Researcher: The target is a bacterial addiction module antidote protein: MKLKSMHESLDSDLQDPEYVALYLNDALHEGSLEEFYLALRNVIRANQGMSQVADSTELGRESLYKALLESGNPQFSTVSKIVGALGLQISIEPVINAS

The starting minibinder is: SFRLLIARYFRRKELVKGNEEGTIRTLENFKEELLSTDDRETLSAILEVLEAVEEETKSPRVKAKAREVIAVARRRLQ

Here is the predicted structure of the unmutated complex.
Amino acid sequence: MKLKSMHESLDSDLQDPEYVALYLNDALHEGSLEEFYLALRNVIRANQGMSQVADSTELGRESLYKALLESGNPQFSTVSKIVGALGLQISIEPVINAS
Amino acid sequence: SFRLLIARYFRRKELVKGNEEGTIRTLENFKEELLSTDDRETLSAILEVLEAVEEETKSPRVKAKAREVIAVARRRLQ
Repeated sequence: MKLKSMHESLDSDLQDPEYVALYLNDALHEGSLEEFYLALRNVIRANQGMSQVADSTELGRESLYKALLESGNPQFSTVSKIVGALGLQISIEPVINAS
Repeated sequence: SFRLLIARYFRRKELVKGNEEGTIRTLENFKEELLSTDDRETLSAILEVLEAVEEETKSPRVKAKAREVIAVARRRLQ
């Protein structure tokens, strides 16, 4: 089935840093904050173990996952550290009001 | 891109825990995107996702909504 096959390839895509950037930015810009936190969890899950991301951020694996859960309210510093551990950076760009 | 739209669909379905009403809202969001863009690659990519959803869903309500949005996509691509 086409949809199932597409879904199964997602975990492989989320191991590609260039695709991860597109995926996270899509969630952040087109979705809600909850959707962005879910996207971060999916990226962490798809990469070779949360322990590698946890080691980079000085946070335990359980703490990273809890911070991103629906009921969590992560500090921006935590989000920034996770994004950095994934090899990415947060950048702010002006909104162009061309309309 | 098609891959990003597939990822968005599954992410949102996961966010609503497969809830039928949430899935329908996701399809409504695709409909809004279909009506707001002139980019034919985006229109075609959304159509492919909708056709896969319509074919594979077990929910009659989701299937009906997908068919509705597919009709919009096809009209936009004419």

Where do they meet?

Modeller: Binder helix 1 lies along a helical surface including target Met6, Tyr23, Asp26, Glu35 and Leu38, while binder helix 3 meets the target's N-terminus. All structures and outcomes here are computed, not measured.

Researcher: What do p.Lys17Glu and p.Glu56Asp do to the binder?

Modeller: Lys17, in a loop, grazes target Glu70; Glu56 lies against target Met1 and Leu3 and hydrogen-bonds to the nearby backbone. The variant ranks far worse, with no reliable pose. Either change could be responsible, so the starting design remains the current lead.

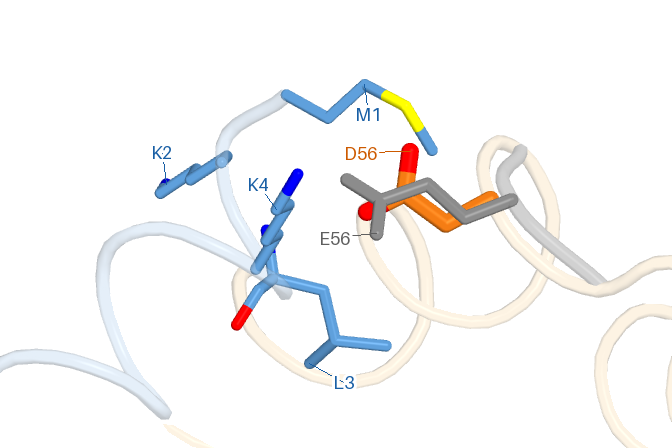
Change p.Glu56Asp, overlaid on the earlier pose near target Met1 to Lys4, with the old side chain gray, the new orange and target residues blue. Only one of the repeated predictions is pictured each time, with dashes for its possible hydrogen bonds; the text follows the consensus of the predictions, so the two can differ.

Researcher: And p.Leu15Ala?

Modeller: Leu15, on helix 1, rests against target Glu34, Glu35 and Leu38. Computed binding goes down, and placement becomes uncertain. Alanine is probably too small to cover that patch.

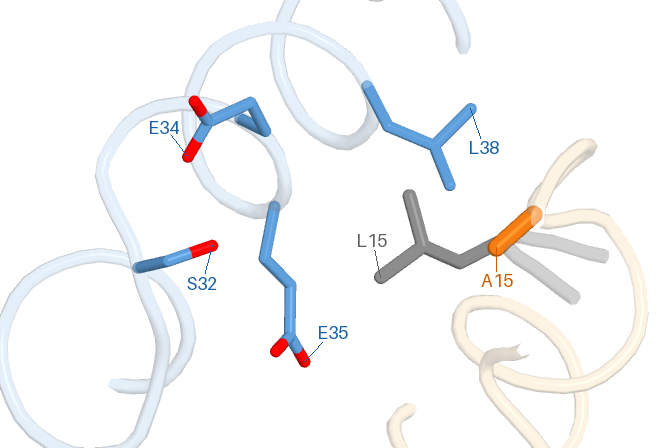
Change p.Leu15Ala beside target Glu34, Glu35 and Leu38.

Researcher: What about p.Glu14Gln with p.Arg67Gln?

Modeller: Glu14 touches target Leu38, hydrogen-bonds to Asn42 and forms a salt bridge with Arg45; Arg67, on helix 4, has no lasting contact. This pair ranks worse, without a dependable pose. Losing Glu14's charge may matter, though it isn't tested alone.

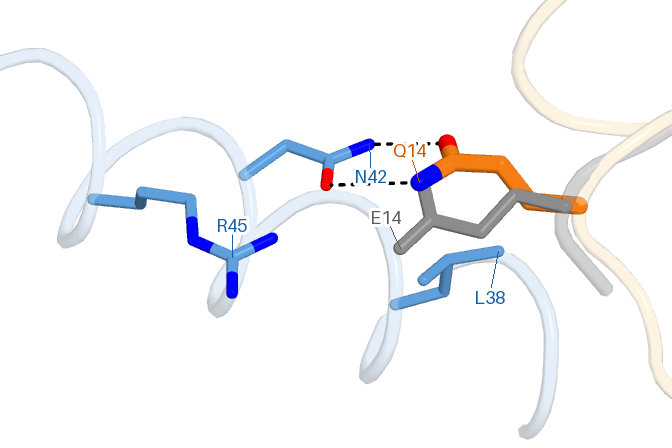
Change p.Glu14Gln near target Leu38, Asn42 and Arg45.

Researcher: How do p.Arg8Lys and p.Leu15Tyr fare?

Modeller: Arg8 pairs with target Asp26 and touches Glu30; Leu15 covers the target's Leu38 patch. The modelled interface deteriorates sharply, leaving no trustworthy pose. Lysine keeps the charge, so tyrosine's bulk is a plausible, unproven cause.

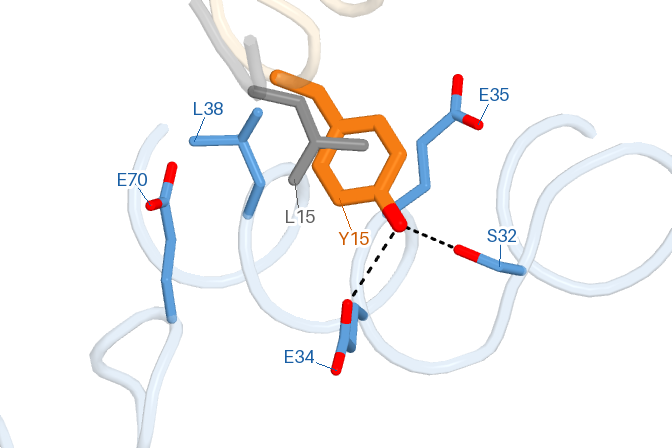
Change p.Leu15Tyr among target Glu34, Glu35 and Leu38.

Researcher: And p.Ile6Leu with p.Ala7Thr?

Modeller: Ile6 contacts target Met6, and Ala7 sits against target Tyr23. Computed binding drops steeply, and the pose is unresolved. Branched threonine may crowd the tyrosine, or leucine may fit differently.

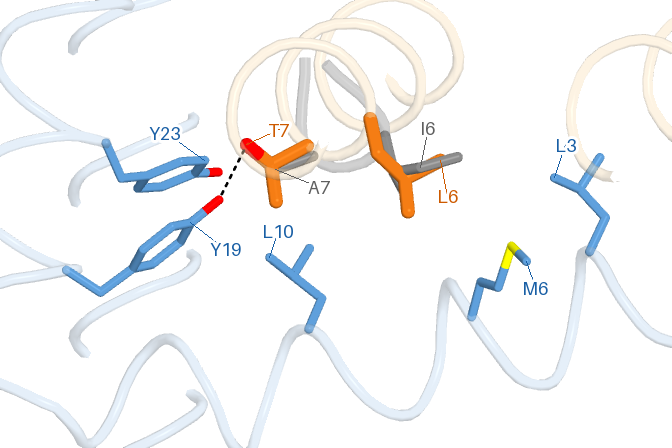
Changes p.Ile6Leu and p.Ala7Thr near target Met6, Tyr19 and Tyr23.

Researcher: What happens with p.Phe2Tyr and p.Arg8Gln?

Modeller: Phe2 leans on target Met6, and Arg8 bridges to target Asp26. The modelled interface improves, making this the current lead. Tyr2 has no persistent contact, while Gln8 hydrogen-bonds to Asp26. Binder Phe10 and Val49 now meet Met6 as Ile6 withdraws. That repacking might help, but neither change earns separate credit.

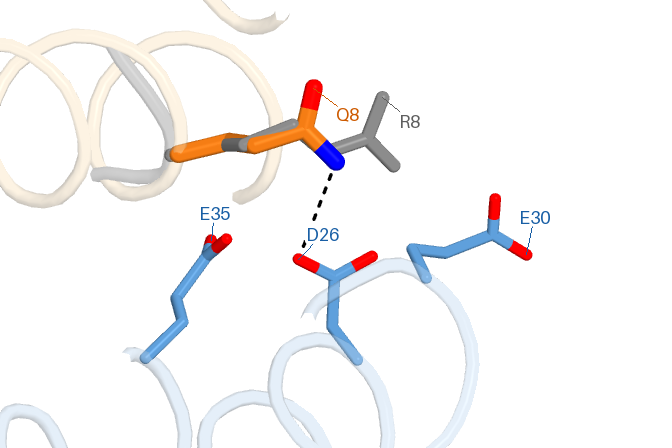
Change p.Arg8Gln beside target Asp26, Glu30 and Glu35.

Researcher: Then p.Gln8Asn with p.Leu15Lys?

Modeller: Gln8 holds that hydrogen bond, and Leu15 still meets target Glu34, Glu35 and Leu38. The result ranks much worse, with no credible pose, and is discarded. Asparagine may fall short, and lysine may cover Leu38 poorly despite the neighbouring acids.

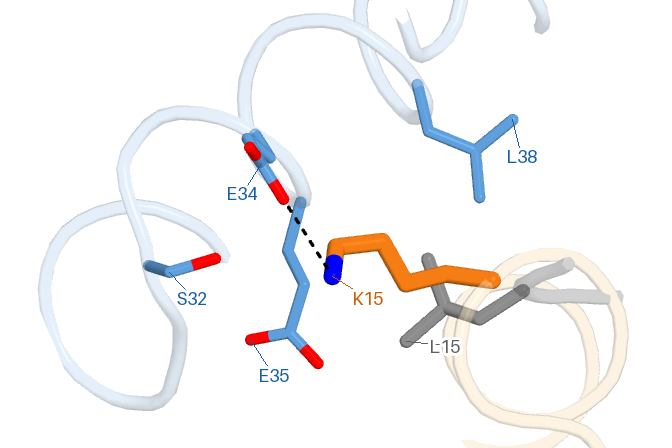
Change p.Leu15Lys beside target Glu34, Glu35 and Leu38.

Researcher: What of p.Leu4Ser and p.Ala52Ser?

Modeller: Leu4 nestles among target Tyr19, Leu22 and Tyr23; Ala52, on helix 3, touches target Leu3. Computed binding falls a long way, and docking is uncertain. Both changes put hydroxyls at nonpolar contacts, which probably weakens packing.

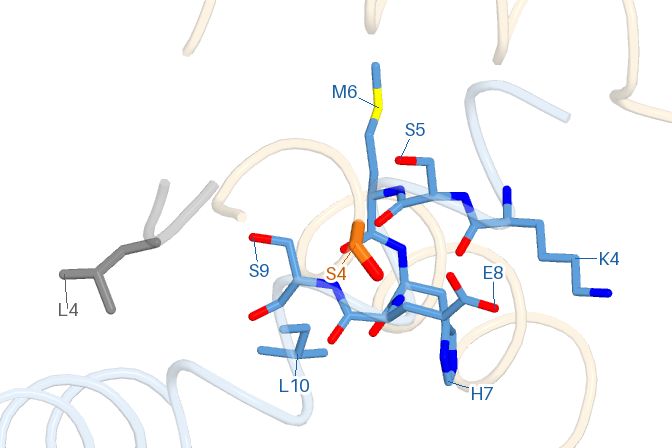
Change p.Leu4Ser, overlaid on the earlier pose, with target Lys4 to Leu10.

Researcher: And p.Phe10Leu with p.Arg12Phe?

Modeller: Phe10 contacts target Leu3, Met6 and His7. Arg12 forms a salt bridge with target Glu35 and hydrogen-bonds to Glu30's backbone. The modelled interface deteriorates severely, with no reliable placement. Phenylalanine cannot replace either polar interaction, which may explain it.

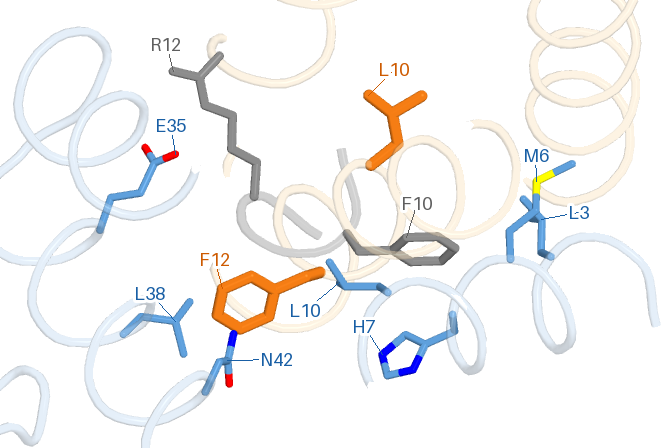
Changes p.Phe10Leu and p.Arg12Phe, overlaid on the earlier pose near target Met6, His7 and Glu35.

Researcher: What does p.Ile6Gln do?

Modeller: Ile6 only brushes target Met6 in the current lead. The variant ranks far worse, and its pose is unsettled. So light a contact doesn't explain that; perhaps isoleucine supports the binder's own fold.

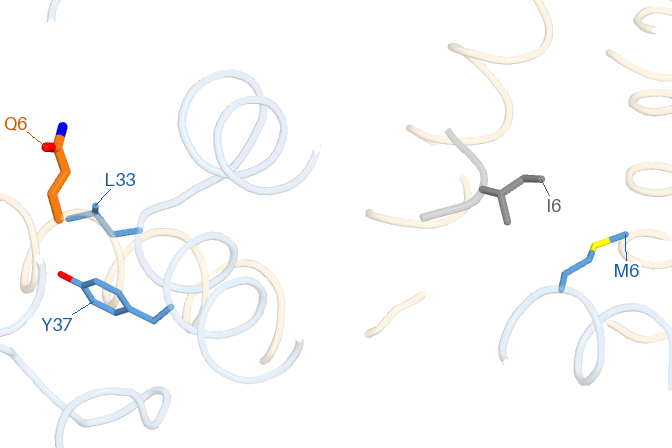
Change p.Ile6Gln, overlaid on the earlier pose, with target Met6, Leu33 and Tyr37.

Researcher: How about p.Gln8Arg with p.Lys17Ala?

Modeller: Gln8 hydrogen-bonds to target Asp26; Lys17 skims target Glu34 and Glu70. Computed binding goes down substantially, so neither is kept. Arg8 regains its salt bridge and Glu30 contact, while Ala17 makes no lasting contact. Binder Tyr2 and Ile6 replace Phe10 and Val49 against target Met6. Losing lysine near acidic residues may contribute, but the contacts give no clear cause.

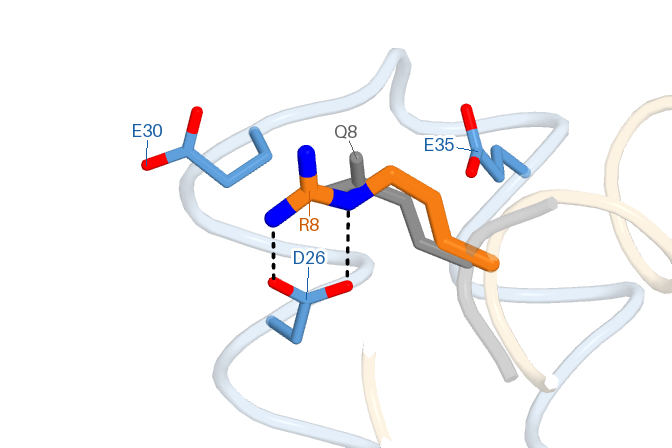
Change p.Gln8Arg near target Asp26, Glu30 and Glu35.

Researcher: And p.Glu14Tyr with p.Glu48Arg?

Modeller: Glu14 now just grazes target Leu38 and Asn42, and Glu48 grazes target Met6. This ranks much worse, lacking a dependable pose. Removing acids near target Arg45 and Lys2, their partners in the starting design, could be the cost.

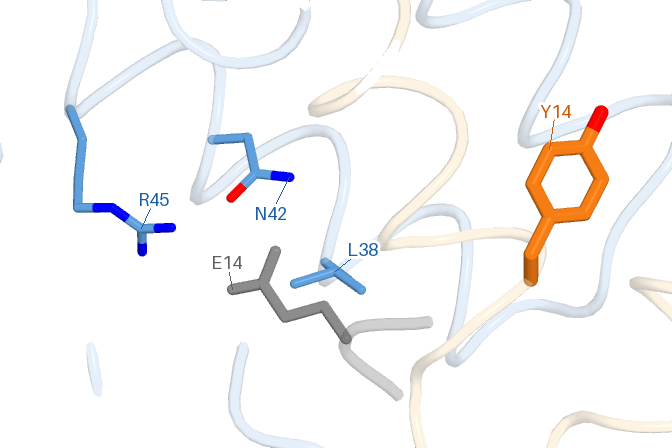
Change p.Glu14Tyr, overlaid on the earlier pose near target Leu38, Asn42 and Arg45.

Researcher: What about p.Phe10Leu alone?

Modeller: Phe10 lies against target Leu3, Met6 and His7. Computed binding goes up, and this becomes the current lead. The leucine touches target Met6, His7 and Leu10, and binder Ile6 returns to Met6, although some packing elsewhere is lost. A smaller hydrophobic side chain apparently fits better. That points to p.Arg12Phe as the problem in the earlier pair.

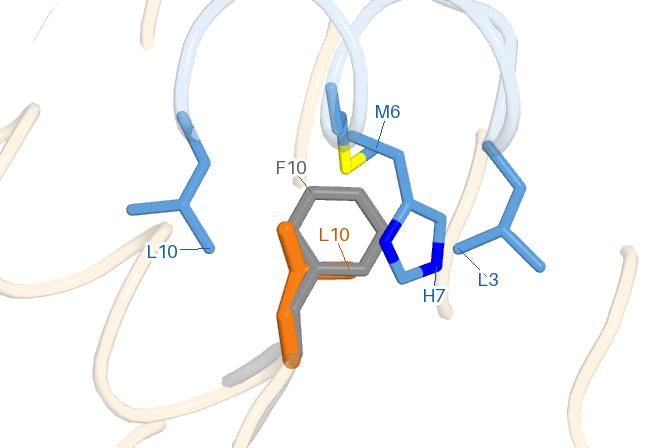
Change p.Phe10Leu among target Leu3, Met6, His7 and Leu10.

Researcher: And p.Lys13Glu with p.Leu15Glu?

Modeller: Lys13 touches target Leu3; Leu15 contacts target Glu34, Glu35 and Leu38. The modelled interface deteriorates markedly, with no convincing pose. Glu15 would face two acids, so repulsion is plausible, though Glu13 may contribute.

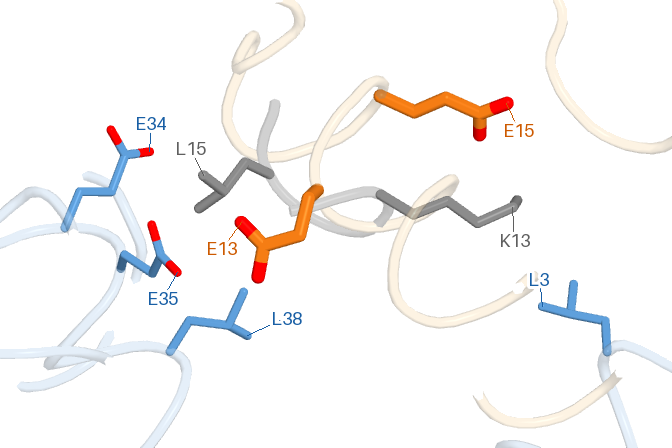
Changes p.Lys13Glu and p.Leu15Glu, overlaid on the earlier pose near target Leu3, Glu34, Glu35 and Leu38.

Researcher: What comes of p.Ala7Glu and p.Arg11Leu?

Modeller: Ala7 meets target Tyr23. Arg11 lies along target Tyr23, Ala27, Leu38 and Ala39, forming salt bridges with Asp26 and Glu35. Computed binding plunges, and no pose is reliable. Leucine cannot make those bridges, and glutamate probably crowds alanine's space.

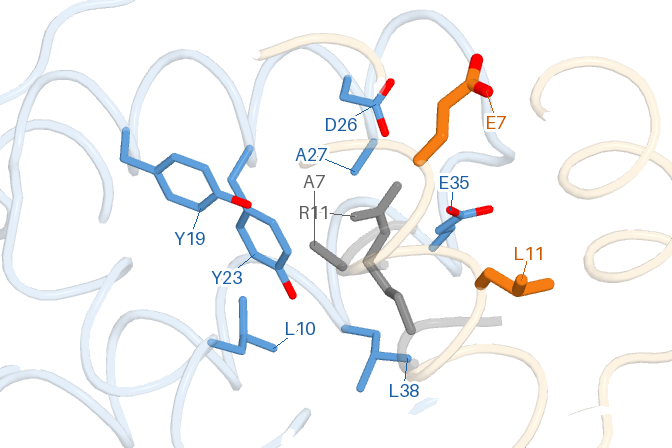
Changes p.Ala7Glu and p.Arg11Leu, overlaid on the earlier pose near target Tyr23, Asp26 and Glu35.

Researcher: And p.Gln8Arg with p.Glu56Asp?

Modeller: Gln8 hydrogen-bonds to target Asp26, and Glu56 touches target Leu3. The pair ranks better and becomes the current lead. Arg8 bridges to Asp26 and touches Glu30, while Asp56 keeps Leu3. Binder Leu4 gains packing on target Leu22 and Tyr23, and Glu48 replaces Val49 against target Met6. The salt bridge may help, but neither change is isolated. Each previously fared badly alongside a Lys17 change, hinting that this lysine matters.

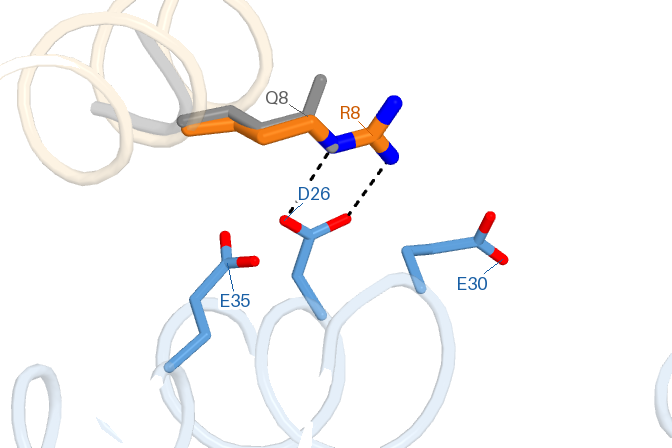
Change p.Gln8Arg with target Asp26, Glu30 and Glu35.

Researcher: What about p.Glu14Lys with p.Glu51Asp?

Modeller: Glu14 hydrogen-bonds to target Asn42; Glu51, on helix 3, has no regular contact. The modelled interface deteriorates greatly, its pose uncertain, so the current lead stands. Lysine may be repelled by target Arg45, or aspartate may destabilize the binder's helix.

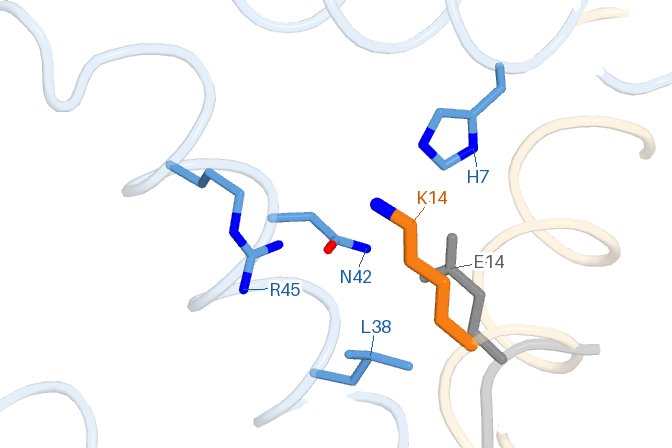
Change p.Glu14Lys near target Leu38, Asn42 and Arg45.

Researcher: Which design is best overall?

Modeller: The current lead, carrying p.Phe2Tyr, p.Phe10Leu and p.Glu56Asp, with Arg8 restored: SYRLLIARYLRRKELVKGNEEGTIRTLENFKEELLSTDDRETLSAILEVLEAVEEDTKSPRVKAKAREVIAVARRRLQ

It ranks far better than the start, with a confidently predicted interface.

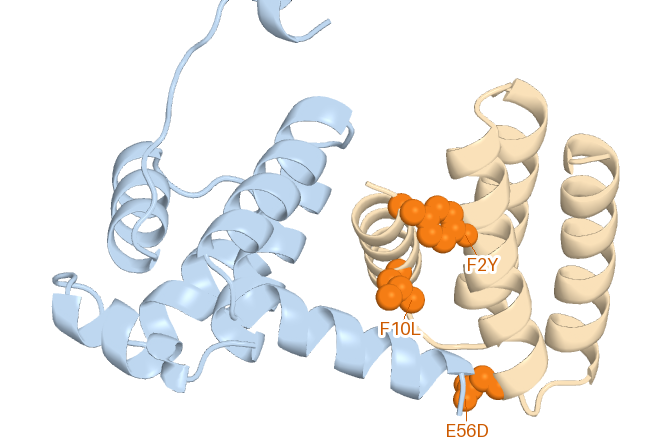
The final complex, target pale blue and binder pale orange, with side chains differing from the start as orange spheres.

Researcher: What does this target want from a binder?

Modeller: The predictions favor a helix combining nonpolar packing with positive charge. Binder Leu4 and small Ala7 sit against target Tyr23, Leu10 against target Met6, and Leu15 against target Leu38. Binder Arg3 pairs with target Asp13, and Arg8, Arg11 and Arg12 with target Asp26 and Glu35, though glutamine can serve at position 8. Binder Glu14 reaches target Asn42, while Ala52 and Asp56 on helix 3 cover target Leu3.

They argue against shrinking Leu15, making Ile6 polar, or putting an aromatic ring at position 12. With less certainty, since the changes come in pairs, they also disfavor polar replacements at binder positions 4, 7, 15 and 52, and giving up Arg11, Glu14 or Lys17.